The target was the ethyl tert-butyl ether degradation protein EthD from Clonostachys.

Target sequence: MATVTVIYPSGHKFDLDYYLNTHMPLVAREWGSAGLTGYEVVQFTEGGAYQIQAVLKWTSLDAWNKASKDVVLGDIPNFTTAPATLLTGEYKQAITL

Starting nanobody, numbered sequentially: QLQLVESGGGLVQAGGSLRLSCTASGRSNLMGWFRQGPGKEREFVALINTKTGATYYADSVKGRFTISRDNAKNTLYLQMNSLKSEDTAVYYCAALVLDEGRGIIPFYWGKGTRVTVSS

Co-folded model of the target and the binder:
Amino acid sequence: MATVTVIYPSGHKFDLDYYLNTHMPLVAREWGSAGLTGYEVVQFTEGGAYQIQAVLKWTSLDAWNKASKDVVLGDIPNFTTAPATLLTGEYKQAITL
Amino acid sequence: QLQLVESGGGLVQAGGSLRLSCTASGRSNLMGWFRQGPGKEREFVALINTKTGATYYADSVKGRFTISRDNAKNTLYLQMNSLKSEDTAVYYCAALVLDEGRGIIPFYWGKGTRVTVSS
Repeated sequence: MATVTVIYPSGHKFDLDYYLNTHMPLVAREWGSAGLTGYEVVQFTEGGAYQIQAVLKWTSLDAWNKASKDVVLGDIPNFTTAPATLLTGEYKQAITL
Repeated sequence: QLQLVESGGGLVQAGGSLRLSCTASGRSNLMGWFRQGPGKEREFVALINTKTGATYYADSVKGRFTISRDNAKNTLYLQMNSLKSEDTAVYYCAALVLDEGRGIIPFYWGKGTRVTVSS
């Protein structure tokens, strides 16, 4: 199992309602059959370097690498023009206490 | 750093046409046009996927504006027809790059070109 994390910097316009209600449903439709198994969106507390994080849960990094990104990338200007950070990684542990 | 240089802005009468150009110094996943009118926020105009050629338009310009790209010259065009006074704005070329190697998804912007539509 893998994650693709997208992080958006503070100090830029970010339409969170569009992101939650339009963009992320689009992401789920486009990538749900390609290996995306779930996602989480976090709005950070004010005053830090970053405002929004999305963690995308994938079956594998290979599935992420093979997935077409054109539709999802094309929607980004509808909620922000801020430069995002993209981090890929493997799940090592997830525990619910 | 991707560099974008716009040209082709100017004064045009309502109902007229104008073609904007944007030359990019490198490759990108999306290219497009945004505009900022007097007293308004910057708004989306048109996008083109540089790999597939798929195009997307703001509702306010559909049927009047055409985005296109010359892949050999790495040049983006915006053909603007049936211009209206509300199309008066600074038009910015933009490019979005998925840079997985650096772990970033940056936007790059040109300096803009002014379009004025007189009635």

All structures and outcomes here were predicted by a model, and none was measured.

## Candidate 1

The short version for leucine 30 to histidine with alanine 54 to arginine: likely better binding. In the binder's CDR1, His30 kept leucine's contacts with target Leu73 and Gly74, and also touched Asp70 and hydrogen-bonded to its backbone. Binder Arg54 only grazed target Val71. Histidine seemed the likelier contributor, though neither mutation was tested alone. This candidate became the reference.

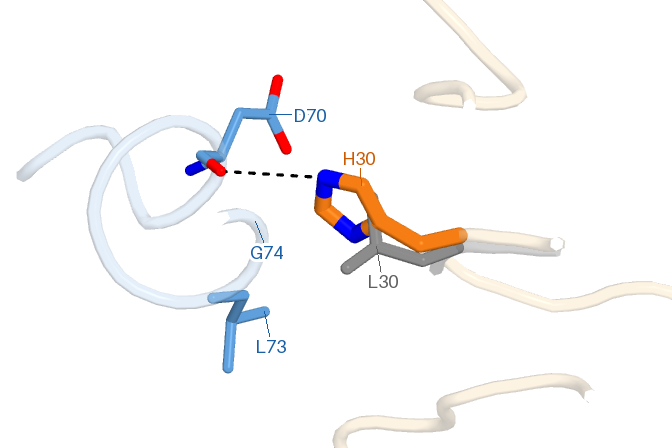
Leucine 30 to histidine, old side chain gray and new orange, with target Asp70, Leu73 and Gly74 in blue. The close-ups each come from a single predicted structure, whose polar contacts are dashed; the text goes by what most predictions agree on, which may be fewer bonds.

## Candidate 2

Predicted affinity annotation (methionine 31 to leucine): a steep decline from the reference. Binder Met31 had no stable target contact, yet the variant could not be placed confidently. Contacts did not explain this; methionine may have supported the binding loops from within.

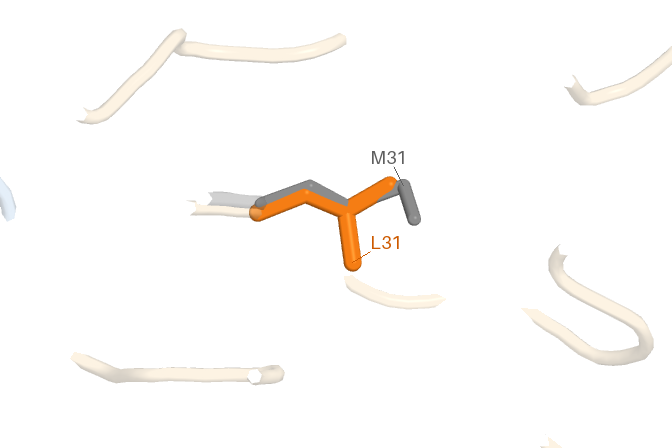
Methionine 31 to leucine, overlaid on the earlier pose, with no target residue near enough to draw.

## Candidate 3

Note: threonine 50 to valine, tyrosine 56 to threonine and proline 106 to valine were together expected to strengthen the complex. On the binder, position 50 still made no lasting contact, Thr56 gave up tyrosine's contact with target Gly74, and position 106 still only brushed target Pro83. Binder Ile105 traded packing on target Ala84 for Leu73, and binder Asn49 lost a hydrogen bond to target Asp70. Nothing here clearly explained the gain. All three mutations entered the reference.

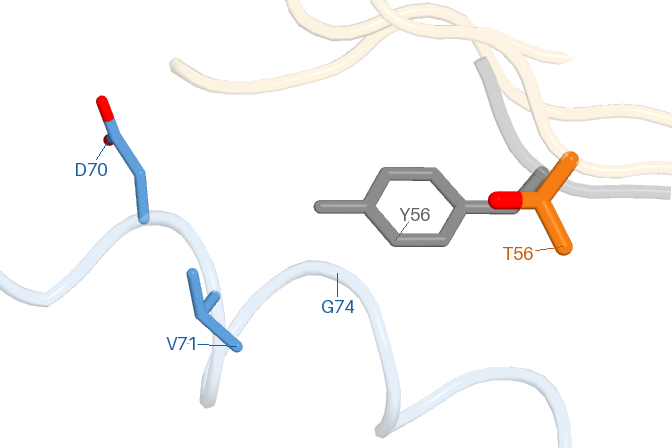
Tyrosine 56 to threonine, with target Asp70, Val71 and Gly74.

## Candidate 4

Leucine 96 to valine, leucine 98 to isoleucine and phenylalanine 107 to tyrosine were a large predicted loss for binding. In CDR3, Val96 lost target Ile76 and Ile98 lost target Lys69. Binder Tyr107 left target Thr81 and hydrogen-bonded to the Leu73 backbone, and the pose shifted. These conservative changes together suggested that shape mattered as well as hydrophobicity.

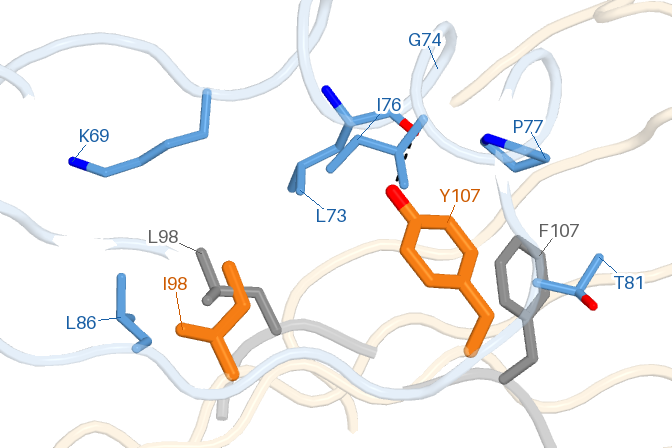
Phenylalanine 107 to tyrosine and leucine 98 to isoleucine, with target residues including Lys69, Leu73, Ile76 and Thr81.

## Candidate 5

For threonine 56 back to tyrosine, the short version was likely no change in binding. Tyrosine regained target Gly74 and binder Asn49 recovered its bond to target Asp70, while binder Leu96 lost target Ile76. This suggested that candidate 3 owed its gain to position 50, position 106 or both. The reference kept Thr56.

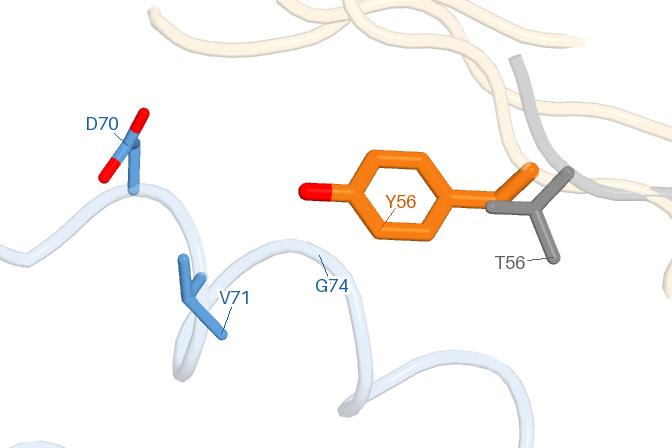
Threonine 56 to tyrosine, with target Asp70, Val71 and Gly74.

## Candidate 6

With asparagine 29 to aspartate, leucine 47 to arginine and phenylalanine 107 to isoleucine, predicted affinity fell far below the reference. Each position lost a target contact: Leu73, Pro77 and Thr81, respectively. Binder His30 also lost its bond to the target backbone and its packing against Leu73 and Gly74. New charges beside a largely nonpolar helix face may have hurt, but their effect could not be separated from removal of the ring.

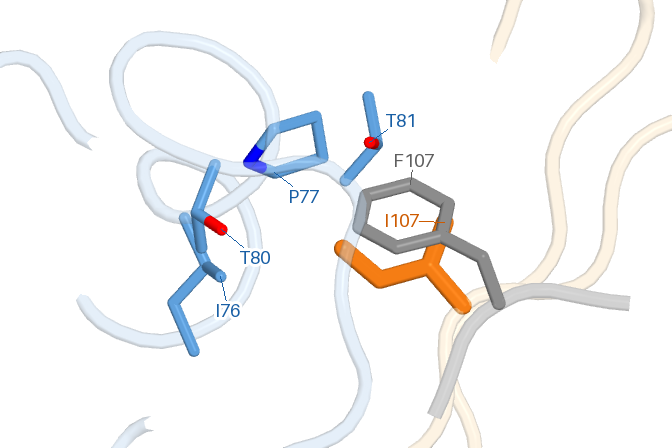
Phenylalanine 107 to isoleucine, with target Ile76, Pro77, Thr80 and Thr81.

## Candidate 7

Note: glycine 103 to isoleucine with phenylalanine 107 to isoleucine was expected to weaken the complex greatly. No reliable pose emerged. In the reference, Gly103 made a backbone-to-backbone hydrogen bond with target Leu86, and Phe107 lay against target Ile76, Pro77 and Thr81. A branched side chain may have disturbed the backbone pairing, though either mutation could have been responsible.

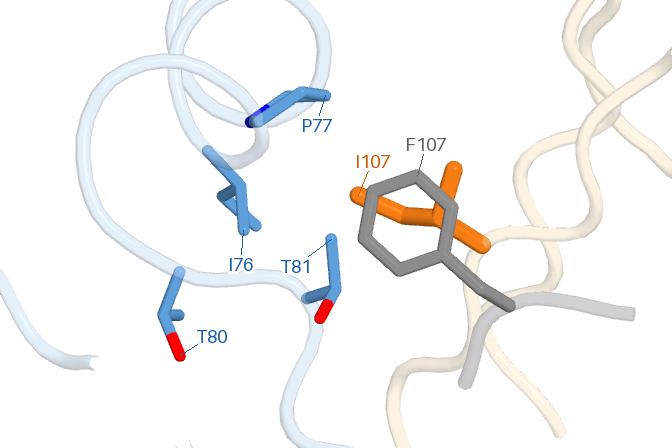
Phenylalanine 107 to isoleucine, shown beside target Ile76, Pro77, Thr80 and Thr81.

## Candidate 8

Leucine 98 to serine was a large loss for modelled binding. Serine still touched target Leu73 but no longer reached Lys69, which formed a salt bridge with binder Glu100. That charge pair apparently could not replace leucine's nonpolar cover over the helix.

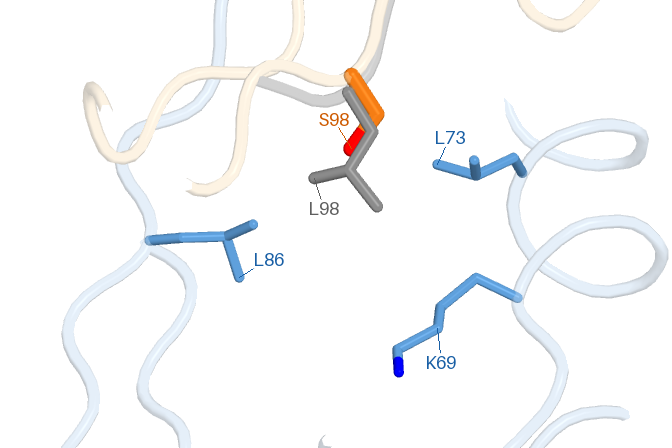
Leucine 98 to serine, with target Lys69, Leu73 and Leu86.

## Candidate 9

The short version for asparagine 49 to serine: better predicted binding. Asparagine had rested against target Asp70, whereas serine hydrogen-bonded to it, as did its CDR2 neighbour Thr52. Hydroxyls are good partners for a carboxylate, and the shorter side chain probably let both reach it. Ser49 joined the reference.

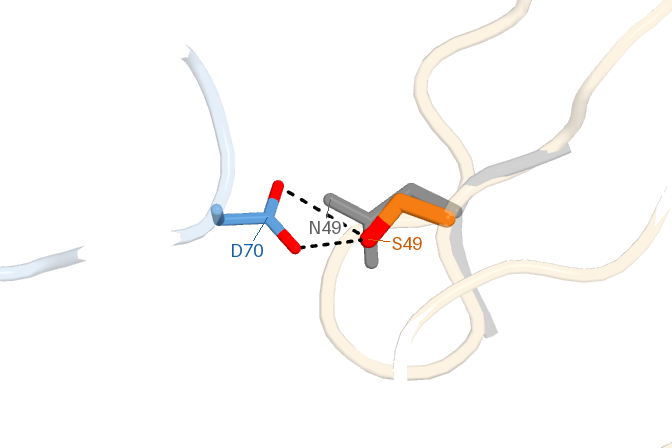
Asparagine 49 to serine, with target Asp70.

## Candidate 10

Predicted affinity annotation (arginine 54 to proline, valine 106 to glutamate, phenylalanine 107 to leucine): a sharp drop from the reference. Binder Pro54 only skimmed target Asp70, and Glu106 settled against target Pro83. Binder Leu107 kept target Thr81 but lost Ile76 and Pro77. Nearby, binder Leu96, Leu98 and Glu100 lost target Ile76, Lys69 and Trp64, respectively. CDR3 appeared to have loosened, with no single mutation clearly at fault.

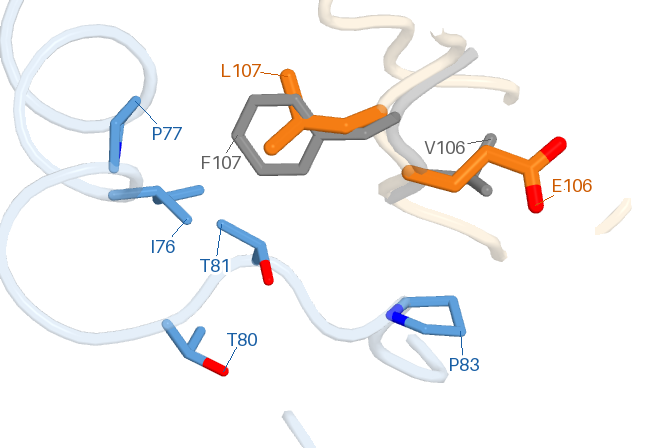
Phenylalanine 107 to leucine and valine 106 to glutamate, with target Ile76, Pro77, Thr80, Thr81 and Pro83.

## Candidate 11

Arginine 54 to tryptophan with isoleucine 105 to methionine was expected to weaken the complex. Tryptophan gained packing against target Val71. Methionine kept the backbone bond to target Ala84 but exchanged side-chain contacts with Leu73 and Leu86 for Ile76 and Ala84, while binder Leu96 lost target Ile76. Isoleucine may have bridged helix and strand better, though the paired mutation left this uncertain.

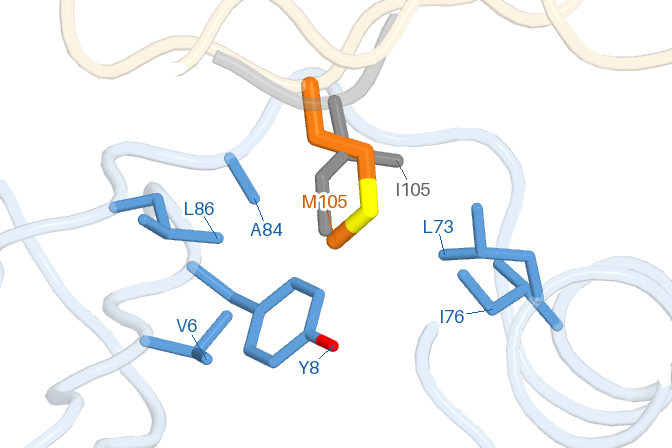
Isoleucine 105 to methionine, with target Val6, Tyr8, Leu73, Ile76, Ala84 and Leu86.

## Candidate 12

Threonine 52 to lysine was predicted to be binding-neutral. Lysine lay against target Asp70 without threonine's hydrogen bond, while binder Arg54 gained a salt bridge to the same aspartate. One polar interaction plausibly offset the other. The reference kept Thr52.

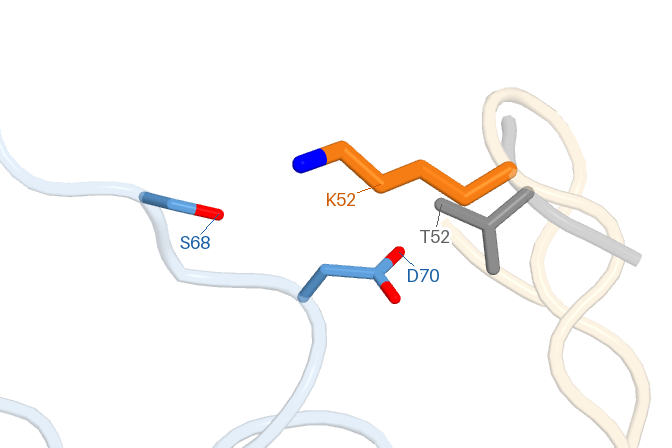
Threonine 52 to lysine, with target Ser68 and Asp70.

## Candidate 13

The short version for phenylalanine 107 to asparagine: likely worse binding. Asparagine hydrogen-bonded to the backbone of target Thr81 but surrendered the ring's packing against Ile76, Pro77 and Thr81. Binder Leu96 also lost target Ile76. The new bond seemed a poor trade for that nonpolar contact.

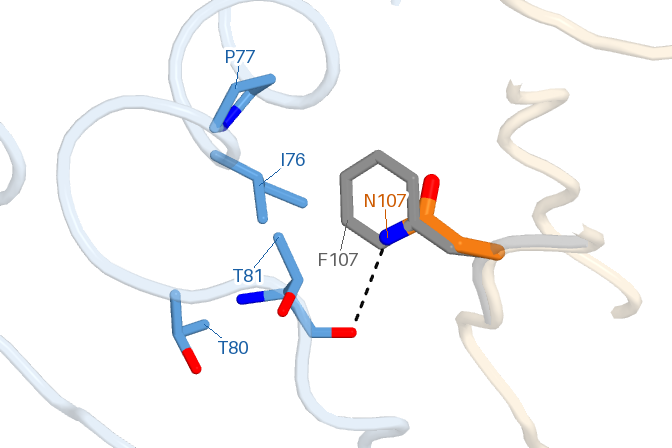
Phenylalanine 107 to asparagine, with target Ile76, Pro77, Thr80 and Thr81.

## Candidate 14

With phenylalanine 107 to arginine, computed affinity declined steeply from the reference. Arginine made only glancing contact with target Ile76, Pro77 and Thr81, and binder Leu96 again lost target Ile76. A flexible, charged side chain was probably ill suited to the patch that the flat ring had covered.

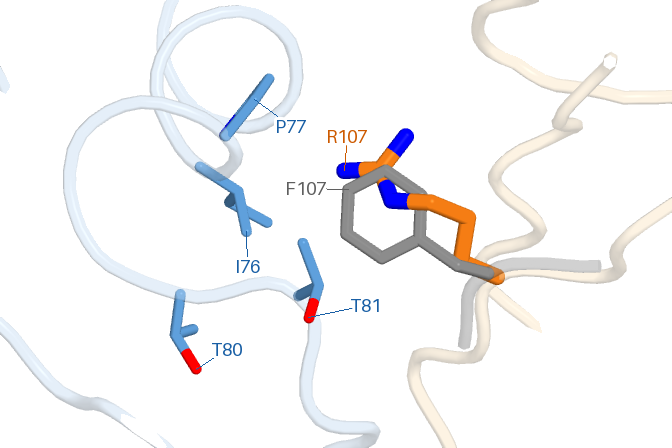
Phenylalanine 107 to arginine, with target Ile76, Pro77, Thr80 and Thr81.

## Candidate 15

Note: asparagine 29 to histidine with leucine 98 to valine was expected to weaken the complex. Histidine preserved the contact with target Leu73. Valine lost target Lys69, as isoleucine and serine had, again suggesting that leucine's reach mattered, although valine was not tested alone. Binder Leu96 and Ile105 also lost target Ile76 and Leu73, respectively.

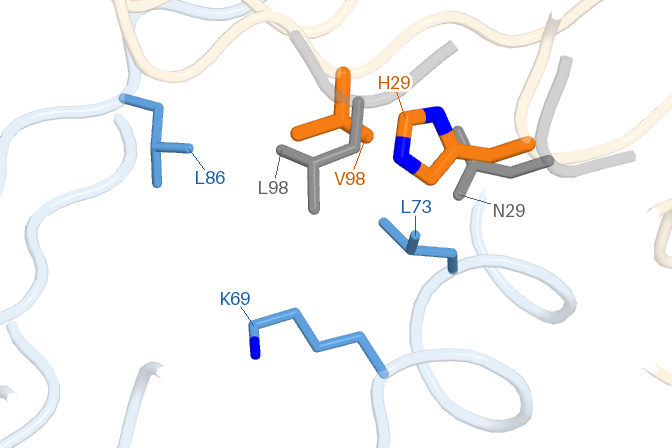
Leucine 98 to valine and asparagine 29 to histidine, with target Lys69, Leu73 and Leu86.

## Candidate 16

Histidine 30 to asparagine with phenylalanine 107 to tyrosine was a predicted loss for binding. Asparagine lost the bond to the target's Asp70 backbone and only brushed Leu73 and Gly74. Tyrosine hydrogen-bonded to the backbone of target Thr80 and kept Ile76 and Thr81, but lost Pro77. Either change could have explained the decline.

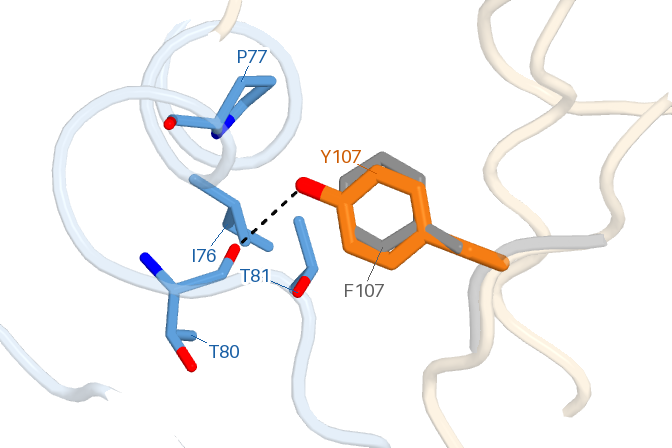
Phenylalanine 107 to tyrosine, with target Ile76, Pro77, Thr80 and Thr81.

## Final design

Candidate 9 was the best overall, with predicted binding far better than the start. It carried His30, Ser49, Val50, Arg54, Thr56 and Val106.

Final sequence: QLQLVESGGGLVQAGGSLRLSCTASGRSNHMGWFRQGPGKEREFVALISVKTGRTTYADSVKGRFTISRDNAKNTLYLQMNSLKSEDTAVYYCAALVLDEGRGIIVFYWGKGTRVTVSS

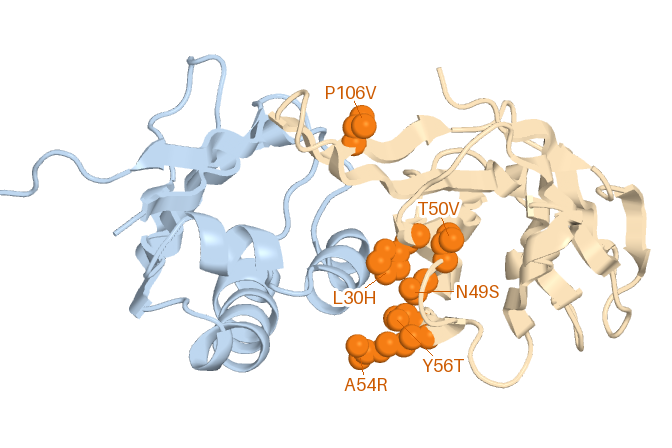
The final complex, target pale blue and binder pale orange, with side chains that differ from the start as orange spheres.

The predictions favored a closely fitted nonpolar surface over target Leu73, Ile76 and Pro77, supplied by binder Leu96, Leu98, Ile105 and Phe107. Framework Phe34, Phe44, Leu47 and Trp109 extended it around target Pro77 and Thr81. Binder Gly103 and Ile105 paired with the target strand's backbone at Leu86 and Ala84, while binder Glu41 and Glu100 made polar contacts with target Lys13 and Trp64.

Around target Asp70, the predictions favored hydrogen-bond donors: histidine at binder position 30 and a small hydroxyl at 49. Position 52 tolerated threonine or lysine, and 56 threonine or tyrosine. They disfavored leucine in place of Met31 and every candidate that replaced Leu98 or Phe107, even when a new hydrogen bond or salt bridge appeared in exchange.